Q: How does a binder grip a helical surface where greasy side chains sit among amides and acids? That is the problem posed by this site on large ribosomal subunit protein uL22.

The target is: MTVVTRRRHLDQSKTAYAKAAALKTSPQKLGLVVDLIKGMDINQAFMQLQFSKKRIAREVSKVLNSAVSNAENNHNLDIDRLFVSEVLVGKAFTLKRFHARARGRAGKIFKPFSKMTIFVSERG

The starting nanobody, numbered sequentially rather than by an antibody scheme, is: EVQLVESGGGLVQPGGSLRLSCAASGFYFFPRIMSWVRQAPGKGLEWVATIDVVLDEIYYVDSVKGRFTISRDNAKKSLYLQMNSLRAEDTAVYYCARLRIVTNPEYFLEKIDHRGQGTLVTVSS

In silico complex, binder last:
């Protein structure tokens, strides 16, 4: 039983995926970038990420590239028929940092990290 | 109907320059890793340069570093090789090649899945 088998419409024989365990961004910010590419052919998805002004888009592009590499090299899928079939985003962890403050107690800074899985599937 | 069509080869004197072009059609051009490879008369195929726009990486064989520049125009689906300070040993048929996804330069020749017919570059006095 794998995460892929929980997707009700994904054909495992035509689907590959890649994971990122710790992306330095909040799940909400990551979700905004991810929503741009869901359902797109991978050509359009890469182009959207290339032109995105969001810092995390480059990391999303790297994960997408890994998913496409898995599709081509390990599943022998046709890149020209691939689309982003699903993206899962979740909270990974939050780091707590302390900054000294003049005349006061140390300030706390929280740095959220997210996890993500990108699925790519061959159309039709 | 994947097609790669090279142009821009010719006869040039040592120290001269040429710009090679490759027109691509029949596939999603943007996400593909693209290379120039060459074959000198009587020799095997040699990898020259690779561009991977997804990872922002460009690679050159040591013998051409500083002299050759690979580039691409995704809107025109075109790959280019600017060749400066040409030497006699650069004489070869130059091929535009599409690669399967690969990150290790040792495998760039192995991972070629399509190449064009080539364009001849002759560097001679």
């Amino acid at each position: 039983m794998t995460v892929v088998t929980r997707r009700r419409h994904l054909d495992q024989s035509k689907t590959a995926y890649a994971k990122a365990a710790a992306l330095k961004t909040s799940p909400q910010k990551l979700g905004l970038v991810v929503d741009l590419i869901k359902g797109m052919d991978i050509n359009q998805a890469f182009m959207q990420l290339q032109f995105s002004k969001k810092r995390i888009a480059r990391e999303v592009s790297k994960v997408l590239n890994s998913a496409v590499s898995n599709a081509e090299n390990n599943h022998n899928l046709d890149i020209d028929r691939l689309f982003v079939s699903e993206v899962l985003v979740g909270k990974a962890f939050t780091l707590k940092r302390f900054h000294a403050r003049a005349r006061g107690r140390a300030g706390k800074i929280f740095k959220p990290f997210s996890k993500m899985t990108i699925f790519v599937s061959e159309r039709g | 109907e994947v097609q790669l069509v090279e142009s821009g080869g010719g006869l040039v004197q040592p120290g001269g320059s040429l710009r090679l072009s490759c027109a691509a059609s029949g596939f999603y051009f943007f996400p593909r890793i693209m290379s120039w490879v060459r074959q000198a008369p009587g020799k095997g195929l040699e990898w020259v340069a690779t561009i991977d726009v997804v990872l922002d990486e460009i690679y050159y064989v040591d013998s051409v570093k500083g002299r050759f520049t690979i580039s691409r125009d995704n809107a025109k689906k075109s790959l280019y090789l600017q060749m400066n300070s040409l030497r006699a040993e650069d004489t070869a048929v130059y091929y535009c090649a599409r690669l399967r996804i690969v990150t290790n330069p040792e495998y760039f020749l192995e991972k070629i899945d399509h190449r064009g017919q080539g364009t001849l570059v002759t560097v001679s006095s």

A: It has to cover nonpolar groups while giving buried polar ones partners in place of water. All structures and binding effects here are model predictions, and experiments might show otherwise.

Q: What does the binder mutation F30→L do in CDR1?

A: Predicted binding is greatly improved, and this candidate becomes the parent, the design that further mutations build on. Leucine keeps phenylalanine's nonpolar contact with target F46 and M47 but loses Q50. Binder Y28 gains packing against target I42 and I79, which may explain the benefit.

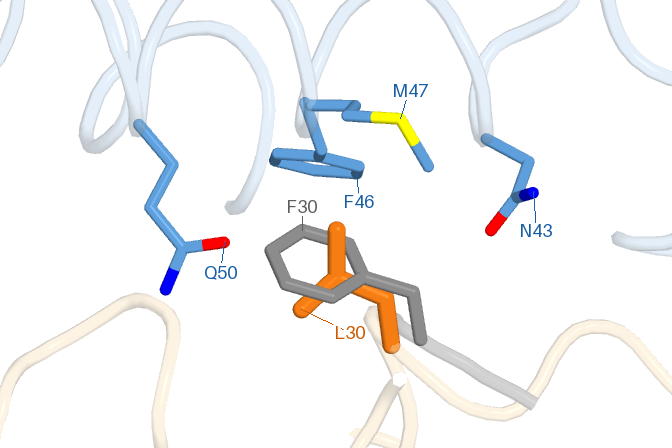
F30→L is shown with the old side chain gray, the new one orange, and target N43, F46, M47 and Q50 blue. These views use one predicted model apiece and draw its polar contacts as dashes; only those that persist from model to model count as bonds in the text.

Q: What about P31→V and R32→I in CDR1, with V54→M in CDR2?

A: Predicted binding is much weaker, with no reliable placement on the target. In the parent, P31 and V54 both lie against target F46, and R32 forms a salt bridge with target E72. Isoleucine cannot pair with an acid, but the mutations' effects are inseparable here.

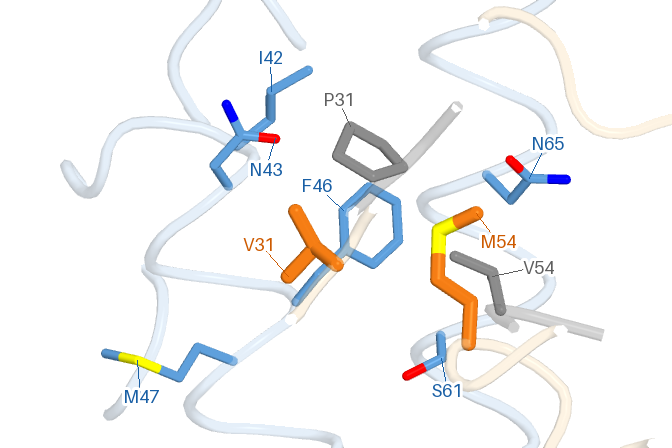
V54→M and P31→V are shown with target I42, F46 and N65.

Q: And F27→R, Y28→N and L30→I, all in CDR1?

A: This candidate comes out far behind in the prediction, and its position is uncertain. Parent F27 only grazes target D80, whereas Y28 covers target I42, N43, I79 and D80. Losing that tyrosine ring or changing the branching at binder position 30 could spoil the fit.

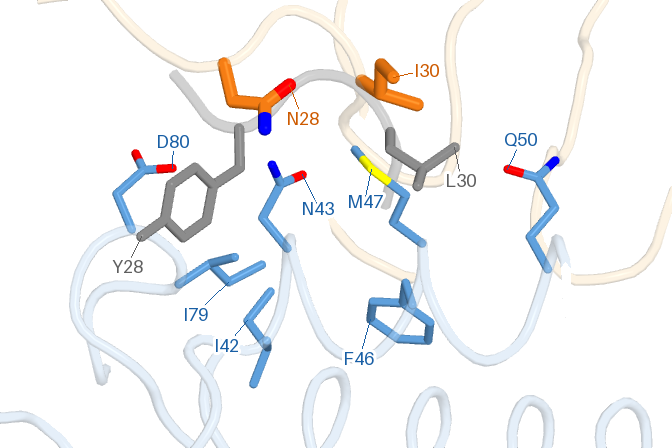
Y28→N and L30→I are overlaid on the parent's pose beside target I42, F46, M47 and D80.

Q: How does I101→W fare in CDR3?

A: Predicted binding is sharply reduced. The isoleucine rests against target V68, S69 and I79 while its backbone hydrogen-bonds to target S69, E72 and N73. Tryptophan's rigid rings may not fit there, though no dependable pose emerges to confirm it.

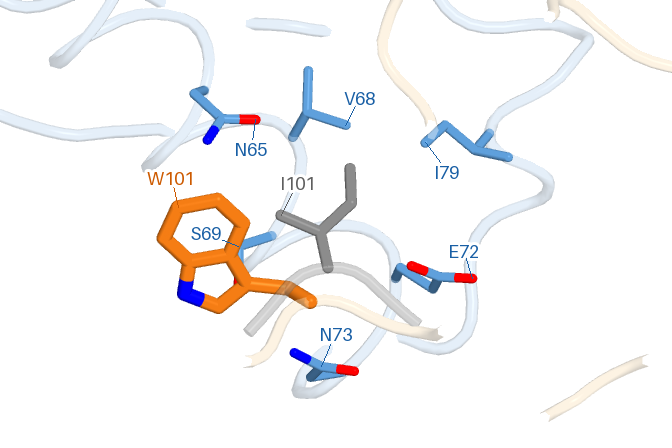
I101→W appears with target V68, S69, E72, N73 and I79.

Q: And I101→R at the same position?

A: Predicted binding is weaker, so the parent stays. Arginine's flexible stem preserves the packing, and it adds a hydrogen bond to target N65, while binder R32 gains a salt bridge to target D80. The backbone bond to target S69 disappears, but these contacts do not clearly explain the decline.

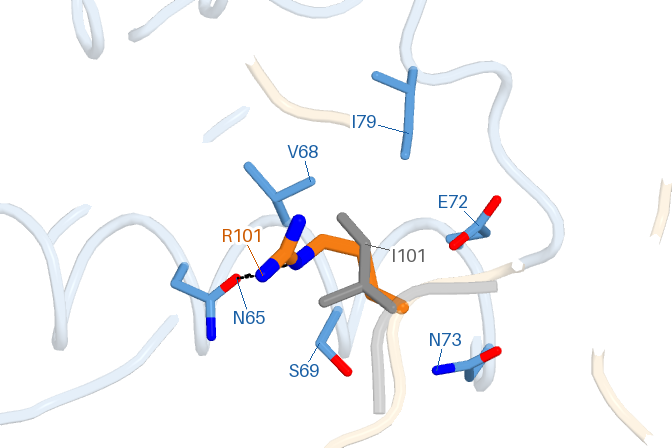
I101→R appears with target N65, V68, S69 and I79.

Q: What happens with R32→K in CDR1?

A: It falls far behind in the prediction, without a trustworthy pose. Lysine keeps the positive charge, so pairing with target E72 probably depends on arginine's reach or its broad, hydrogen-bonding guanidinium group.

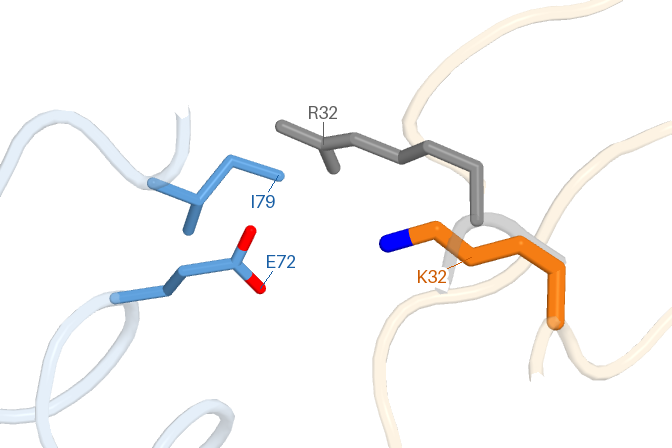
R32→K is drawn beside target E72 and I79.

Q: Suppose R32→K comes with Y28→I and, in CDR2, L55→G?

A: Predicted binding is again much weaker, and the binder's placement is unresolved. The candidate gives up the tyrosine ring and a leucine that brushes target K62 and N65. R32→K alone causes a large drop, so this says little about the other mutations.

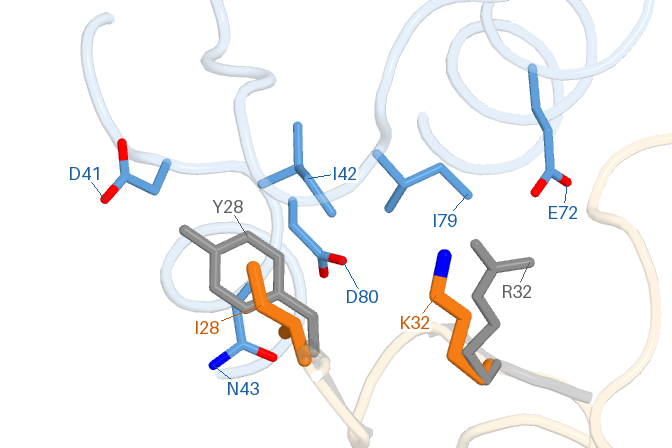
Y28→I and R32→K are overlaid on the parent's pose beside target N43, E72, I79 and D80.

Q: What of F29→I in CDR1, with R100→K and I101→V in CDR3?

A: Together they greatly reduce predicted binding and leave no convincing complex. Parent F29 hardly meets target N43, but R100 hydrogen-bonds to target N73 and the E72 backbone. Shortening both CDR3 side chains may loosen those bonds and the packing beside them.

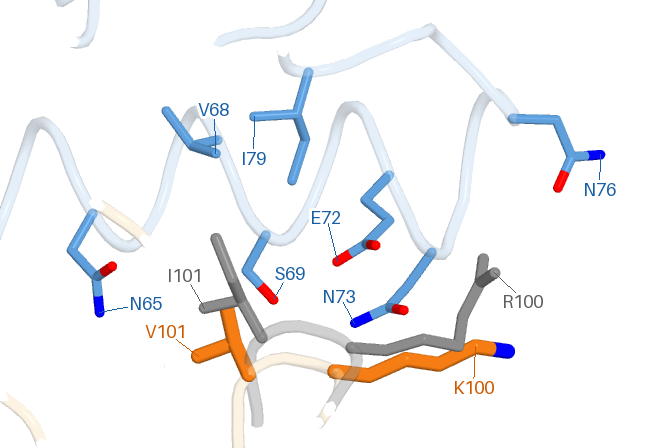
I101→V and R100→K are drawn with target V68, E72, N73 and I79.

Q: And V54→F and L55→I in CDR2, with I101→F?

A: The prediction puts this candidate far behind, with no settled pose. Rings replace compact side chains facing target F46 and N65 from binder position 54, and target V68, S69 and I79 from position 101. Crowding at either place is plausible.

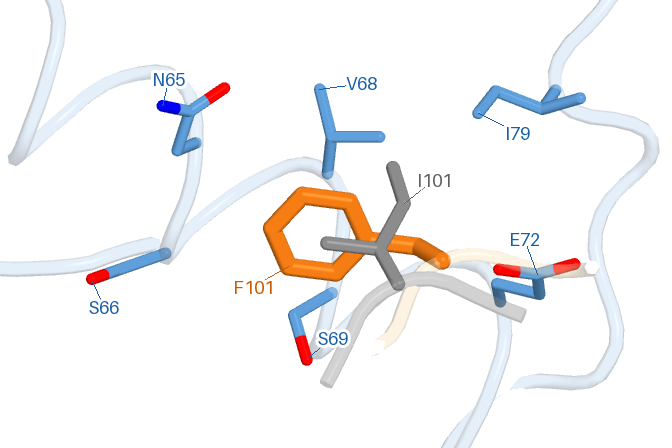
I101→F is shown among target N65, V68, S69 and I79.

Q: What about L30→F and I101→R, with D56→W in CDR2?

A: Predicted binding is improved, making this the new parent. Binder F30 regains target Q50, and W56 skims target Q50 and R58, where aspartate had no lasting contact. Binder R101 bonds to target N65, this time retaining the backbone bond to S69. Binder R32 adds salt bridges to target D78 and D80, although binder Y28 loses some contacts.

Separately, phenylalanine at 30 and arginine at 101 each trailed the previous parent, so the gain presumably comes from W56 or from the combination.

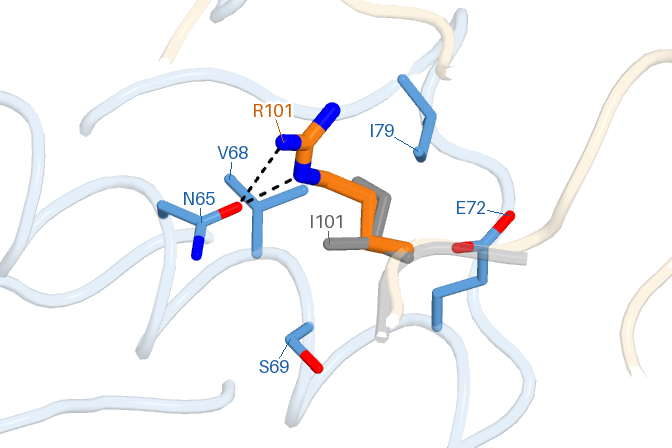
I101→R is shown with target N65, V68, S69, E72 and I79.

Q: What does L55→Q do in CDR2?

A: It comes out ahead in the prediction and is carried forward. Leucine lay against target K62 and N65. Glutamine keeps the N65 contact and hydrogen-bonds to the target's S61 backbone, while the backbone of binder V54 also bonds to S61. An amide seems to suit this polar stretch of helix.

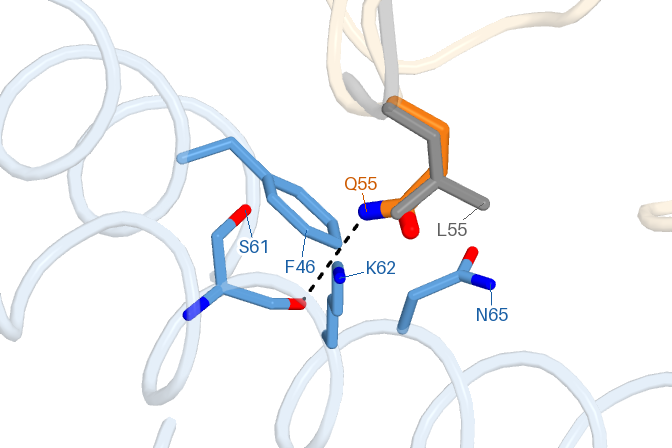
L55→Q is drawn with target F46, S61, K62 and N65.

Q: How about F27→H and F30→S in CDR1, with W56→T?

A: Predicted binding is greatly reduced, and the binder shifts. Its F30 covered target F46, M47 and Q50, and its W56 had settled against target Q50, R58 and S61. Their small replacements make only glancing contact, so lost packing is a likely cause.

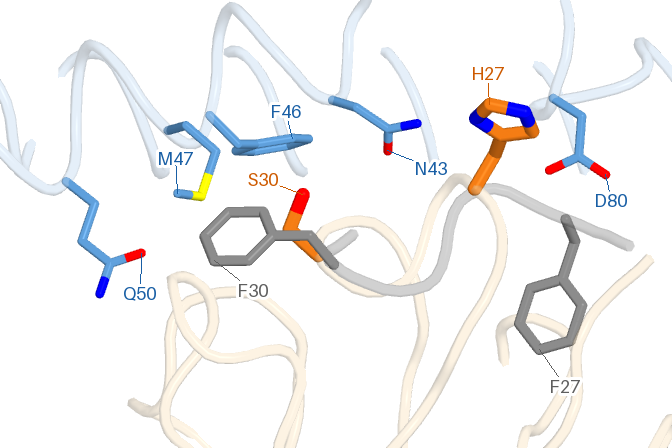
F30→S and F27→H appear with target F46, M47, Q50 and D80.

Q: And F30→S alone?

A: That is enough to make predicted binding much weaker. Serine leaves the patch at target F46 and M47, merely brushing N43, and binder V53 and W56 lose their hold on target Q50. Since leucine also serves here, the need appears to be nonpolar bulk, aromatic or not.

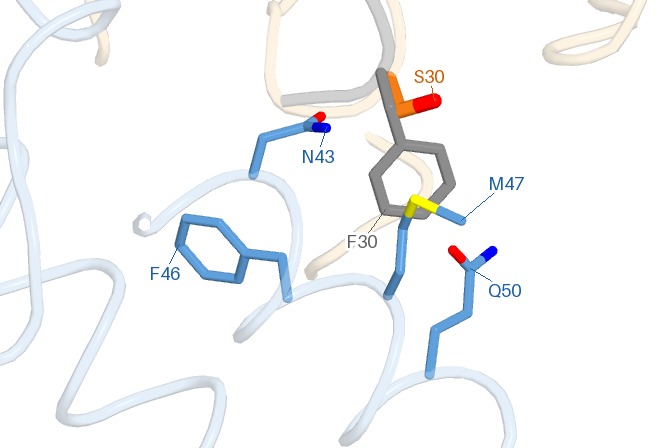
F30→S appears with target N43, F46, M47 and Q50.

Q: What follows from V53→N in CDR2?

A: It lands far behind the parent in the prediction. Valine's backbone hydrogen bond to target Q50 gives way to asparagine lying against target F46, a poor partner for an amide. Binder Y28, P31 and R32 also lose contacts, suggesting a disturbance that spreads to CDR1 despite new contacts in CDR2.

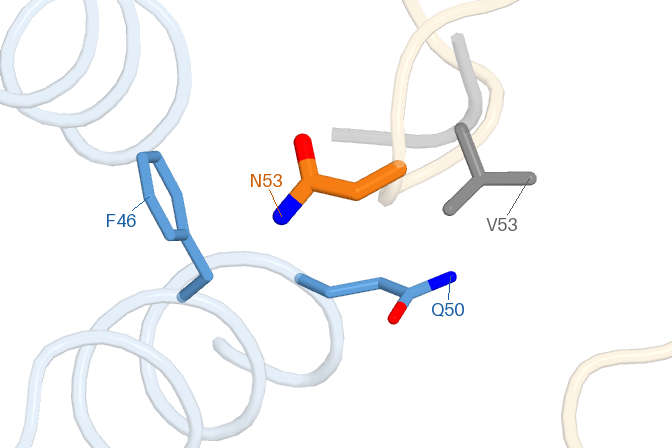
V53→N is shown beside target F46 and Q50.

Q: What about Y28→K in CDR1, with Q55→I and W56→D in CDR2?

A: Predicted binding is reduced, despite new salt bridges from binder K28 to target D41 and binder D56 to target R58. The hydrogen bonds to target S61 vanish, along with the tryptophan's packing. Charge pairs must compete with water, and these may not repay the losses.

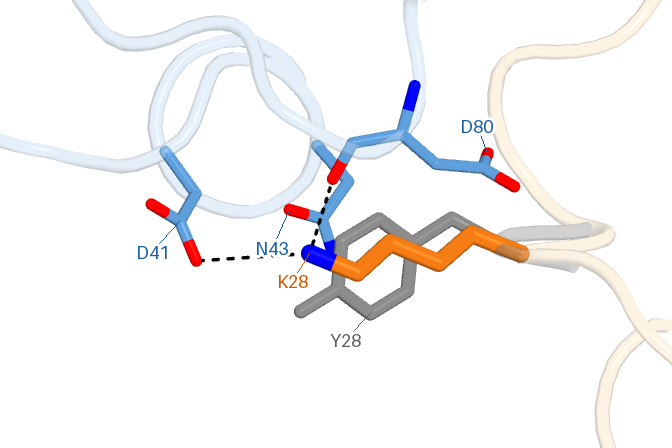
Y28→K is drawn with target D41, N43 and D80.

Q: And V54→Y in CDR2?

A: Predicted binding is much weaker. Tyrosine still meets target F46, but the backbone bonds from binder positions 54 and 53 to target S61 and Q50 are lost. The larger ring may displace the loop, outweighing hydrogen bonds gained elsewhere.

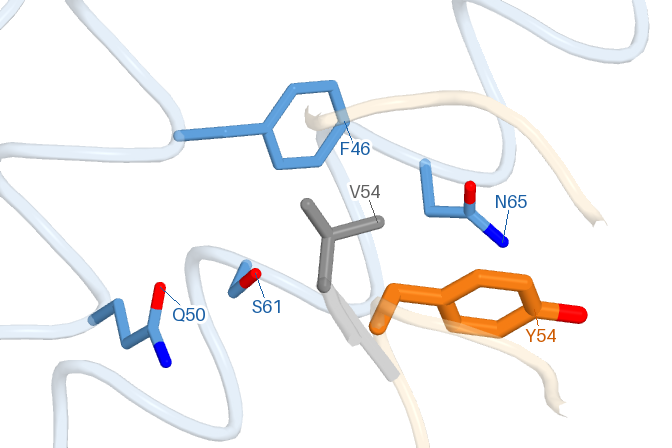
V54→Y is drawn with target F46, Q50, S61 and N65.

Q: Which candidate leads overall?

A: The one carrying L55→Q, D56→W and I101→R, with F30 restored. Its predicted binding is much stronger than the starting design's, and its interface is modelled with confidence.

Its sequence is: EVQLVESGGGLVQPGGSLRLSCAASGFYFFPRIMSWVRQAPGKGLEWVATIDVVQWEIYYVDSVKGRFTISRDNAKKSLYLQMNSLRAEDTAVYYCARLRRVTNPEYFLEKIDHRGQGTLVTVSS

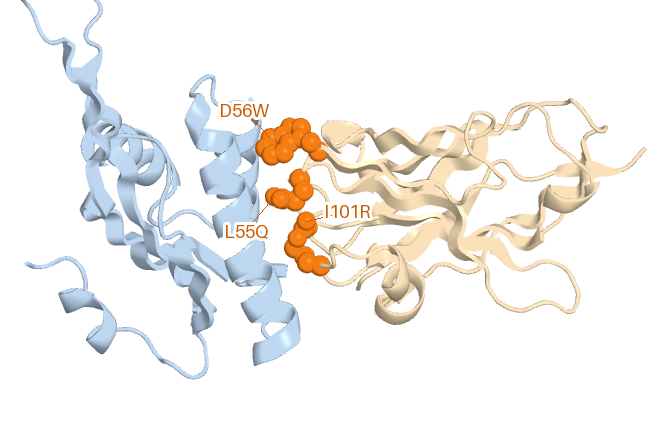
The final complex shows the target in pale blue and the binder in pale orange, with side chains that differ from the start as orange spheres.

Q: So what does this target want from a binder?

A: In CDR1, the predictions favor a sizeable nonpolar side chain at 30 over target F46 and M47, with binder Y28 and P31 packing nearby, and arginine at 32 facing target E72, D78 and D80. In CDR2, they favor compact valines at 53 and 54, whose backbones bond to target Q50 and S61, followed by a hydrogen-bonding glutamine and a broad tryptophan. In CDR3, R100 and the backbone at 101 engage target E72 and N73, with arginine at 101 favored only alongside binder F30 and W56.

They argue against serine at binder position 30, lysine at 32, asparagine at 53, and large rings at 54 or 101, and against trading packing and backbone hydrogen bonds for extra salt bridges.